# Designing a minibinder against a Legionella sensor and regulator protein

The target is the two component sensor and regulator histidine kinase response regulator from Legionella israelensis, possibly a single domain of it.

Target sequence: MHLLIVEDNSFNANCLQRLLETVSNDLKINLVNNSTEASSMIKSNPPDCIILDGDLGVTDGLNCHGPALAEVIWQHYPHMHIIAWTDSEAMRQAFKAVYNLHGKSFNEYCCWPKIVSQERLHKSMAYFNQQFHSVRKNPVAEDVFYLNTIG

Starting binder sequence: LKGKTKGMSPAELYKVYAKEIEKMDAETGPDDDNYQQKLIDIANDAVDDLKEKLPKKEAAELLKKFQKLGMEYTEGFEKRRKEYERRKKQ

Computed backbone of the complex, before any changes:
Amino acid sequence: MHLLIVEDNSFNANCLQRLLETVSNDLKINLVNNSTEASSMIKSNPPDCIILDGDLGVTDGLNCHGPALAEVIWQHYPHMHIIAWTDSEAMRQAFKAVYNLHGKSFNEYCCWPKIVSQERLHKSMAYFNQQFHSVRKNPVAEDVFYLNTIG
Amino acid sequence: LKGKTKGMSPAELYKVYAKEIEKMDAETGPDDDNYQQKLIDIANDAVDDLKEKLPKKEAAELLKKFQKLGMEYTEGFEKRRKEYERRKKQ
Repeated sequence: MHLLIVEDNSFNANCLQRLLETVSNDLKINLVNNSTEASSMIKSNPPDCIILDGDLGVTDGLNCHGPALAEVIWQHYPHMHIIAWTDSEAMRQAFKAVYNLHGKSFNEYCCWPKIVSQERLHKSMAYFNQQFHSVRKNPVAEDVFYLNTIG
Repeated sequence: LKGKTKGMSPAELYKVYAKEIEKMDAETGPDDDNYQQKLIDIANDAVDDLKEKLPKKEAAELLKKFQKLGMEYTEGFEKRRKEYERRKKQ
């Protein structure tokens, strides 16, 4: 599974990468620090899932923050899996609005606090990995995750 | 530093590497462009020690403590850098 982390704080991005490595040995992780690098990476080497920080350095000429970048990504890649990664309630609500606009479920698997539990990581990775296999195969009806959210 | 941490508990490892962060912070001026990388290097040394010595679950818990600590030090550095840039404009 190929993950792209988009976070302007390199220390936070490194910590998340190292934490993800504790839950799976089968991850390819790329880190980018701004929306411009993210756009280039998505074009040249599209990830399976993108983890977006809410604040992406609003001074980078694209004036992007995580919700704005998610909007642009889904306009070009309608099936991209995106995880909102923020401690800000205001930013969470902004992400939720973009998810709803694009018909995406906004749940605990796709919305993380900055310091993420190992349990949340396991469940989210299993959820998104199952989404990949469902697209490539015709699974039996009971392979769908049972979520407490509308999805 | 790895050779000096042999046999340490998770709490002892945390204290050793937290002190390394504190020392790095005290020695690093607000004009330094490598603060984040210095934090990363210390945290990665700690995680490498943890992975060699501890179960994955304990290593992950300690990494979360380092992330929280590093976020606090980053915030402090950013405040000092912002003040430095403001005064430099004078």

All structures and effects described here were computed by structure prediction, and none was measured.

## Step 1: Lys51 to Asn

Replacing Lys51 with Asn in helix 2 of the binder gave a predicted loss. The lysine had formed a salt bridge with the target's Glu21 while lying near the like-charged Arg18. Asparagine only grazed the target's Thr22, so it probably offered too little in exchange for the salt bridge. The starting design remained the baseline.

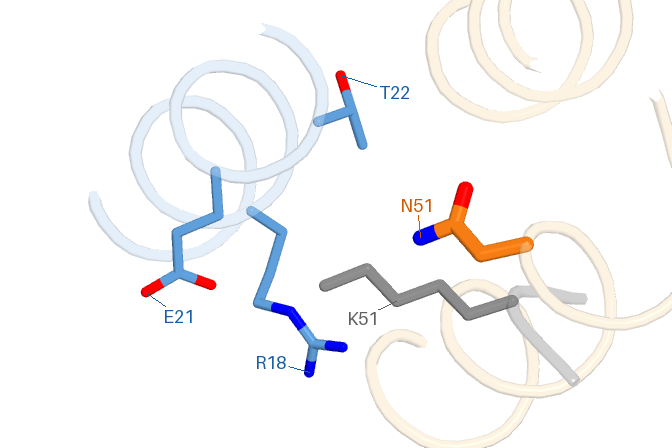
Lys51 to Asn near Arg18, Glu21 and Thr22, with the old side chain in gray, the new one in orange and target residues in blue. In every panel, a dashed line is a polar contact in that particular model; a bond that most other predictions lack is treated as absent in the text.

## Step 2: Gly70 to Ser

Changing Gly70 to Ser in helix 3 was predicted to impair binding. Where glycine had just brushed the target's Phe11, serine rested against it and hydrogen-bonded to Asn9. However, the binder shifted, and although new contacts formed, its Gln36 and Leu39 lost their hold on Phe11. The added bulk may have displaced a better arrangement.

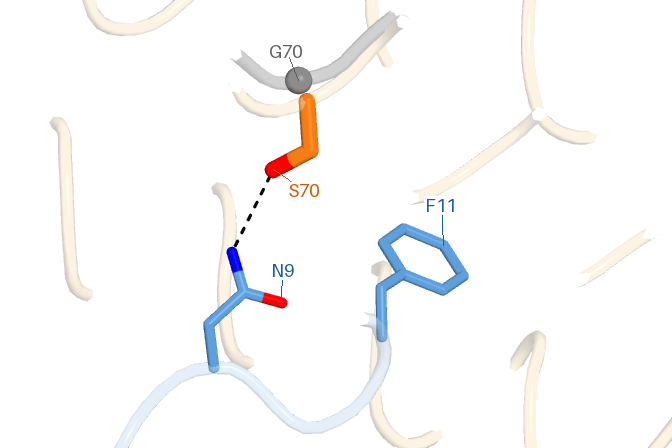
Gly70 to Ser beside the target's Asn9 and Phe11, with the old binder laid onto the new pose.

## Step 3: Leu39 to Phe

The substitution of Leu39 to Phe in helix 2 brought a large predicted loss. Leucine had lain against the target's Phe11, but the variant could not be placed reliably on the target. Aromatic rings often pair well, yet this site may lack room for another.

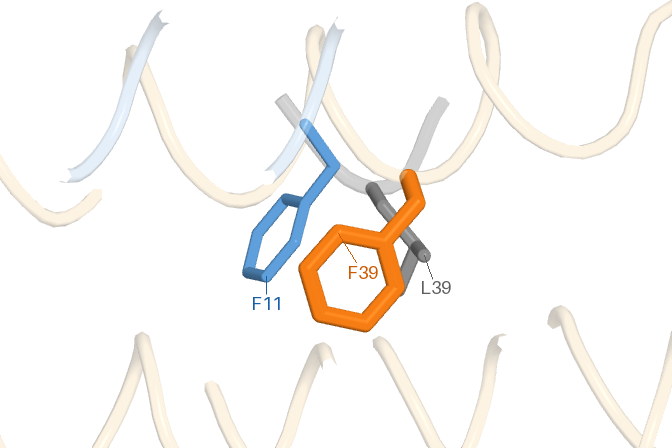
Leu39 to Phe beside the target's Phe11.

## Step 4: Lys51 to Leu

With Lys51 changed to Leu, predicted binding was improved. Leucine gave up the salt bridge to the target's Glu21 and lightly touched Arg18 and Thr22, while the binder's Lys57 backbone and Glu61 gained hydrogen bonds to the target's Gln118. Asparagine had also removed the positive charge near Arg18, so charge relief alone cannot explain the gain. Leucine's nonpolar surface or stronger helix preference may have mattered. This design became the baseline.

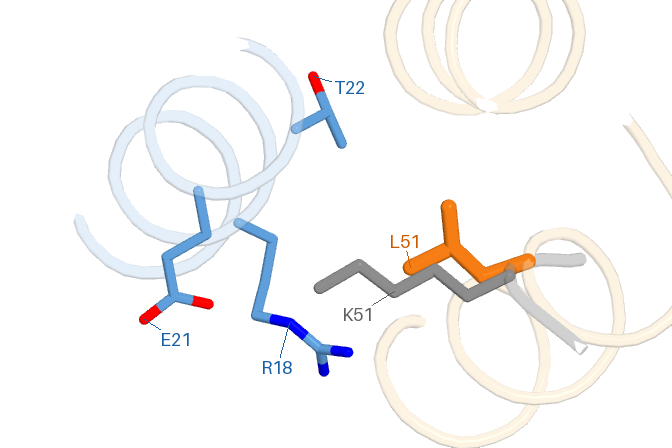
Lys51 to Leu near the target's Arg18, Glu21 and Thr22.

## Step 5: Phe66 to Asn

Changing Phe66 to Asn in helix 3 was expected to reduce affinity sharply. The phenylalanine had made only glancing contact with the target's Phe11, yet without it no dependable binding pose emerged. The ring may support the binder's own core, which a small polar side chain would do poorly.

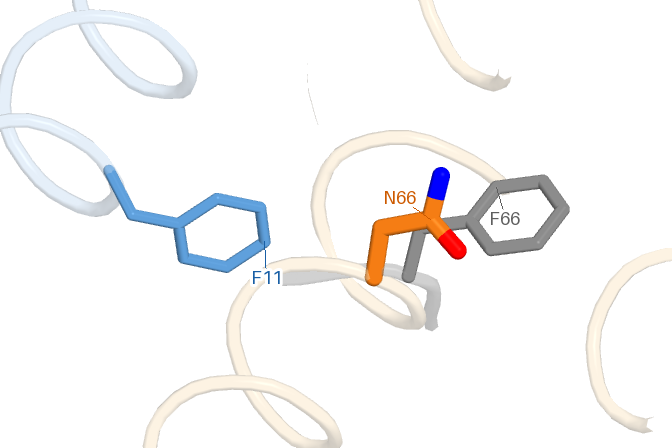
Phe66 to Asn near the target's Phe11.

## Step 6: Ala60 to Val

Predicted binding was reduced when Ala60 in helix 3 became Val. Alanine had fitted against the target's Thr22 and Gln118, whereas valine met Leu19. The binder gained other contacts with Thr22, but its Lys64 left Leu19 and the hydrogen bonds to Gln118 disappeared. A branched side chain probably crowded this close approach.

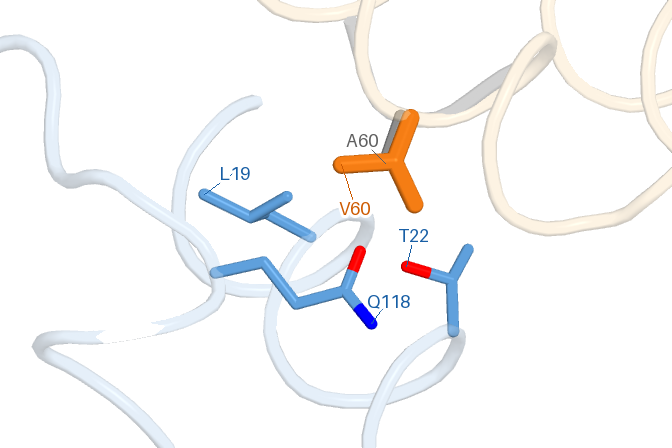
Ala60 to Val among the target's Leu19, Thr22 and Gln118.

## Step 7: Phe66 to Trp

Substituting Phe66 with Trp produced a large predicted loss. Like phenylalanine, tryptophan only skimmed the target's Phe11. The binder's Ala43 settled against Phe11, but the hydrogen bonds to Gln118 and the contact of Lys64 with the target's Leu19 were lost. Together with the asparagine result, this suggests that position 66 needs a nonpolar group of a particular size.

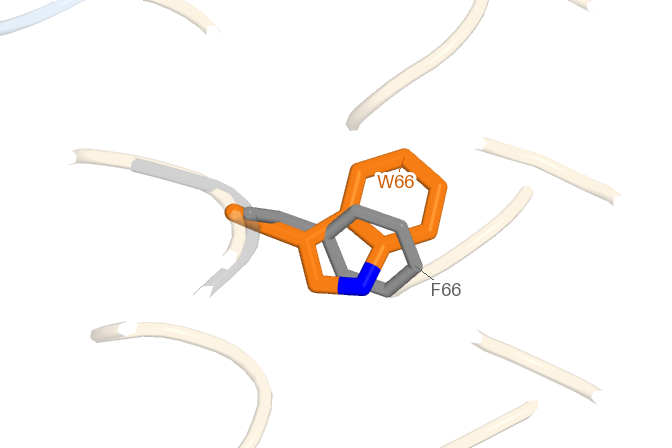
Phe66 to Trp, with no target residue close enough to be drawn.

## Step 8: Leu39 to Phe

Leu39 to Phe, now made on the baseline carrying Leu51, was predicted to impair binding severely. Leucine had still rested on the target's Phe11, and the variant again had no trustworthy pose. The repetition supports the inference that space here is limited.

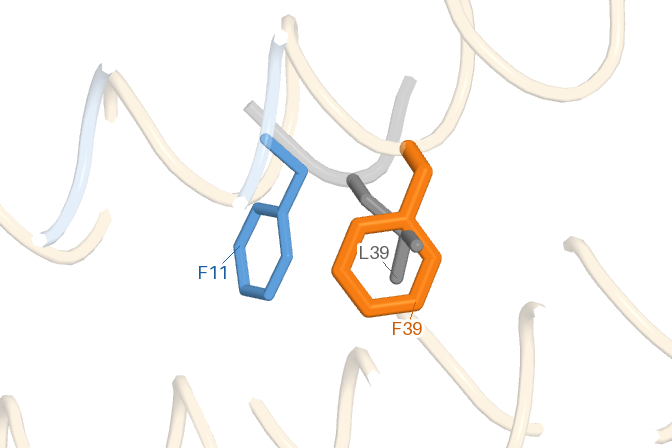
Leu39 to Phe in the Leu51 design, next to the target's Phe11.

## Step 9: Ile40 to Tyr

A predicted loss followed the substitution of Ile40 to Tyr in helix 2. Isoleucine had spanned the target's Ser10, Phe11 and Asn14, and tyrosine kept Ser10 and Asn14 but missed Phe11. Among other rearrangements, the binder's Gln36 and Asn44 lost hydrogen bonds to the target's Phe11 backbone and Arg18, respectively. The compact isoleucine seemed to fit this surface better than a long, flat ring.

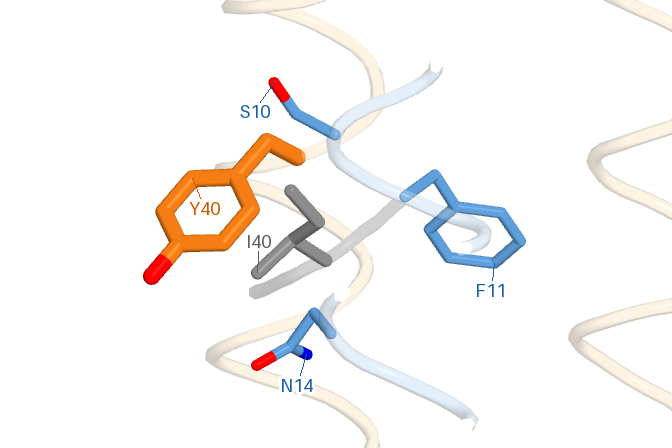
Ile40 to Tyr against the target's Ser10, Phe11 and Asn14.

## Step 10: Asp48 to Arg

Changing Asp48 to Arg in helix 2 greatly reduced predicted binding. Aspartate had formed a salt bridge with the target's Arg18, while arginine found no stable partner, and the hydrogen bonds to Gln118 also vanished. The likely cause was the exchange of an attractive charge for a repulsive one.

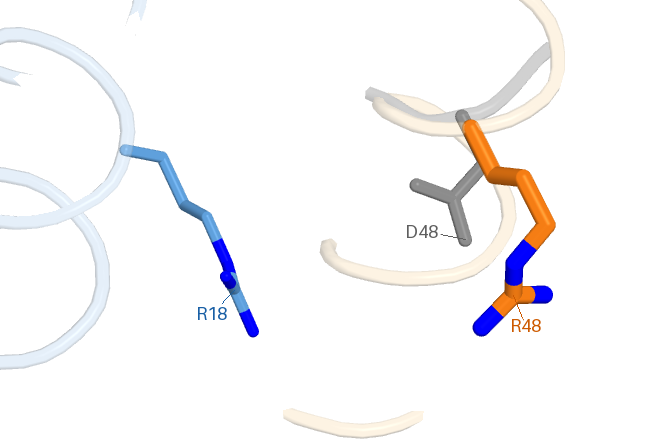
Asp48 to Arg opposite the target's Arg18.

## Step 11: Ala43 to Glu

The substitution of Ala43 to Glu in helix 2 was expected to reduce affinity markedly. Alanine had sat at the edge of the target's Phe11, and the variant's position on the target was uncertain. Glutamate may have forced both bulk and an unpaired charge into a tight, nonpolar space.

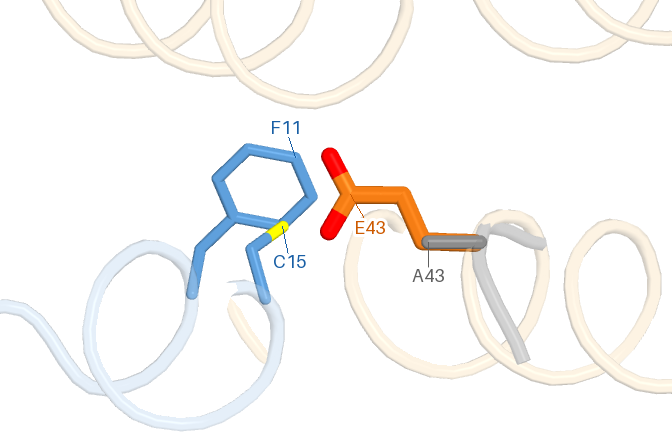
Ala43 to Glu near the target's Phe11 and Cys15, with the variant laid onto the earlier design's pose.

## Step 12: Lys56 to Ser

For Lys56 to Ser in helix 3, the result was a large predicted loss. Lysine had made only faint contact with the target's Thr22, Asn25 and Gln118, but the variant gave no reliable complex. Such light contacts do not explain so large an effect.

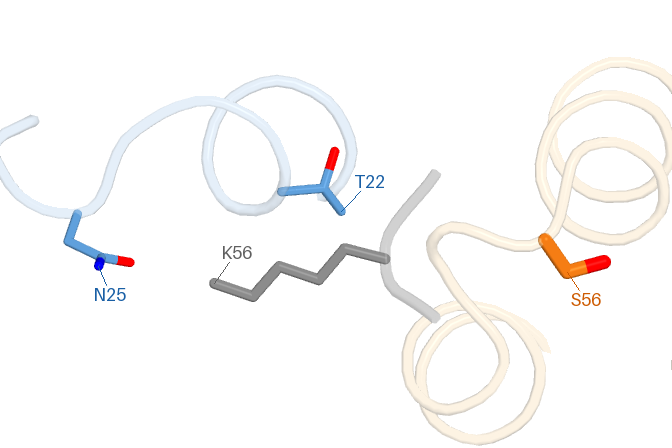
Lys56 to Ser near the target's Thr22 and Asn25, with the variant laid onto the earlier design's pose.

## Step 13: Lys64 to Leu

Replacing Lys64 with Leu in helix 3 gave a predicted gain. Both side chains lay against the target's Leu19 and Ile115, but leucine could cover this hydrophobic patch without bringing a charge, which probably suited it better. The hydrogen bonds from the binder's Lys57 and Glu61 to Gln118 were lost, so they were not required for a gain. The design with Leu51 and Leu64 became the baseline.

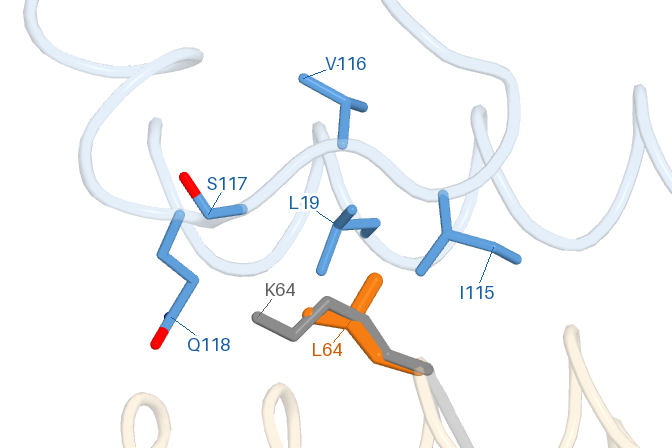
Lys64 to Leu beside the target's Leu19, Ile115, Val116, Ser117 and Gln118.

## Step 14: Leu63 to Phe

Predicted binding was essentially unchanged when Leu63 in helix 3 became Phe. The ring met the same target residues as leucine, namely Cys15, Arg18 and Leu19, although the binder's Lys56 slipped off the target's Thr22. The site apparently accepted either hydrophobic shape, and the baseline kept leucine.

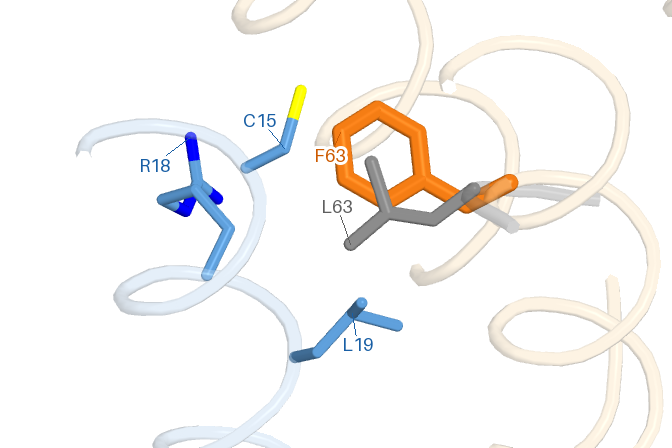
Leu63 to Phe against the target's Cys15, Arg18 and Leu19.

## Step 15: Asn44 to Tyr

Changing Asn44 to Tyr in helix 2 was predicted to impair binding strongly. Asparagine had hydrogen-bonded to the target's Asn14 and Arg18. Tyrosine bonded to Asn14 and leaned against it but no longer engaged Arg18, and the binder's Lys56 and Leu63 lost contact with Thr22 and Cys15, respectively. A short amide seemed better able to link these polar partners without disturbing nearby packing.

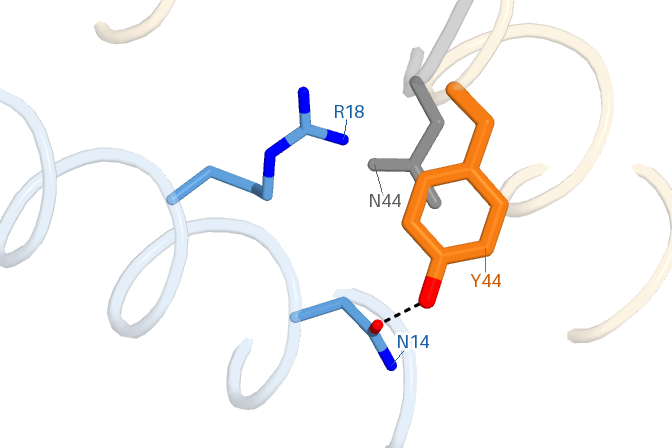
Asn44 to Tyr facing the target's Asn14 and Arg18.

## Step 16: Val47 to Ala

Val47 to Ala in helix 2 left predicted binding about the same. Alanine still touched the target's Arg18, suggesting that valine's extra methyl groups contributed little. The binder's Leu63 and Met71 lost contact with the target's Cys15 and Lys114, respectively, at no clear cost. The baseline kept valine.

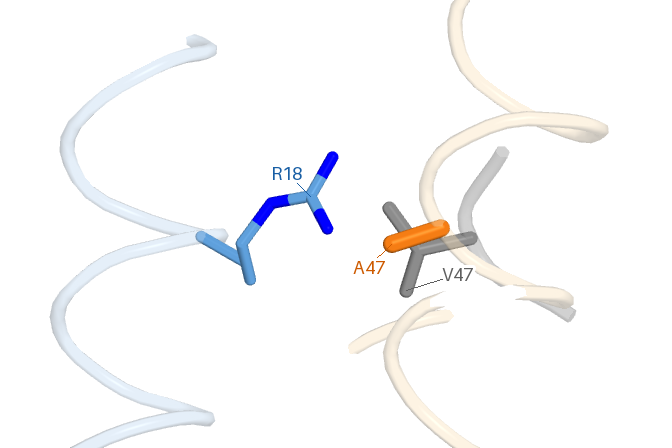
Val47 to Ala beside the target's Arg18.

## The final design

The best design carried Lys51 to Leu and Lys64 to Leu. Its predicted binding was greatly improved over the start, and its interface was modelled with confidence.

Final binder sequence: LKGKTKGMSPAELYKVYAKEIEKMDAETGPDDDNYQQKLIDIANDAVDDLLEKLPKKEAAELLLKFQKLGMEYTEGFEKRRKEYERRKKQ

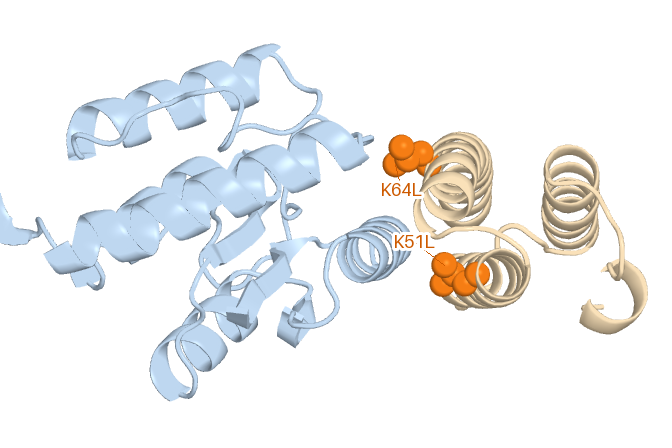
The final complex, with the target in pale blue, the binder in pale orange and the side chains that differ from the start as orange spheres.

## What this target wants from a binder

The predictions favored a close fit around the target's Phe11, with the binder's Leu39 and Ile40 against the ring and Gln36 bonded to the backbone. Nearby, they favored small residues at binder positions 43 and 70, and phenylalanine at 66. The target's Arg18 was best served by a short amide at 44, which also reached Asn14, and a negative charge at 48.

Along helix 3, the predictions favored hydrophobic side chains at 63 and 64 over the target's Cys15, Leu19 and Ile115, with a small alanine at 60. Lys56, Gln67 and Met71 completed this face, though the last two were never varied. At the rim, leucine was preferred at 51, while position 47 accepted valine or alanine and position 63 leucine or phenylalanine.

The changes to avoid, by these predictions, were aromatic rings at 39, 40 and 44, added bulk at 43, 60 and 70, a positive charge at 48, asparagine at 51, serine at 56, and a much smaller or larger residue at 66.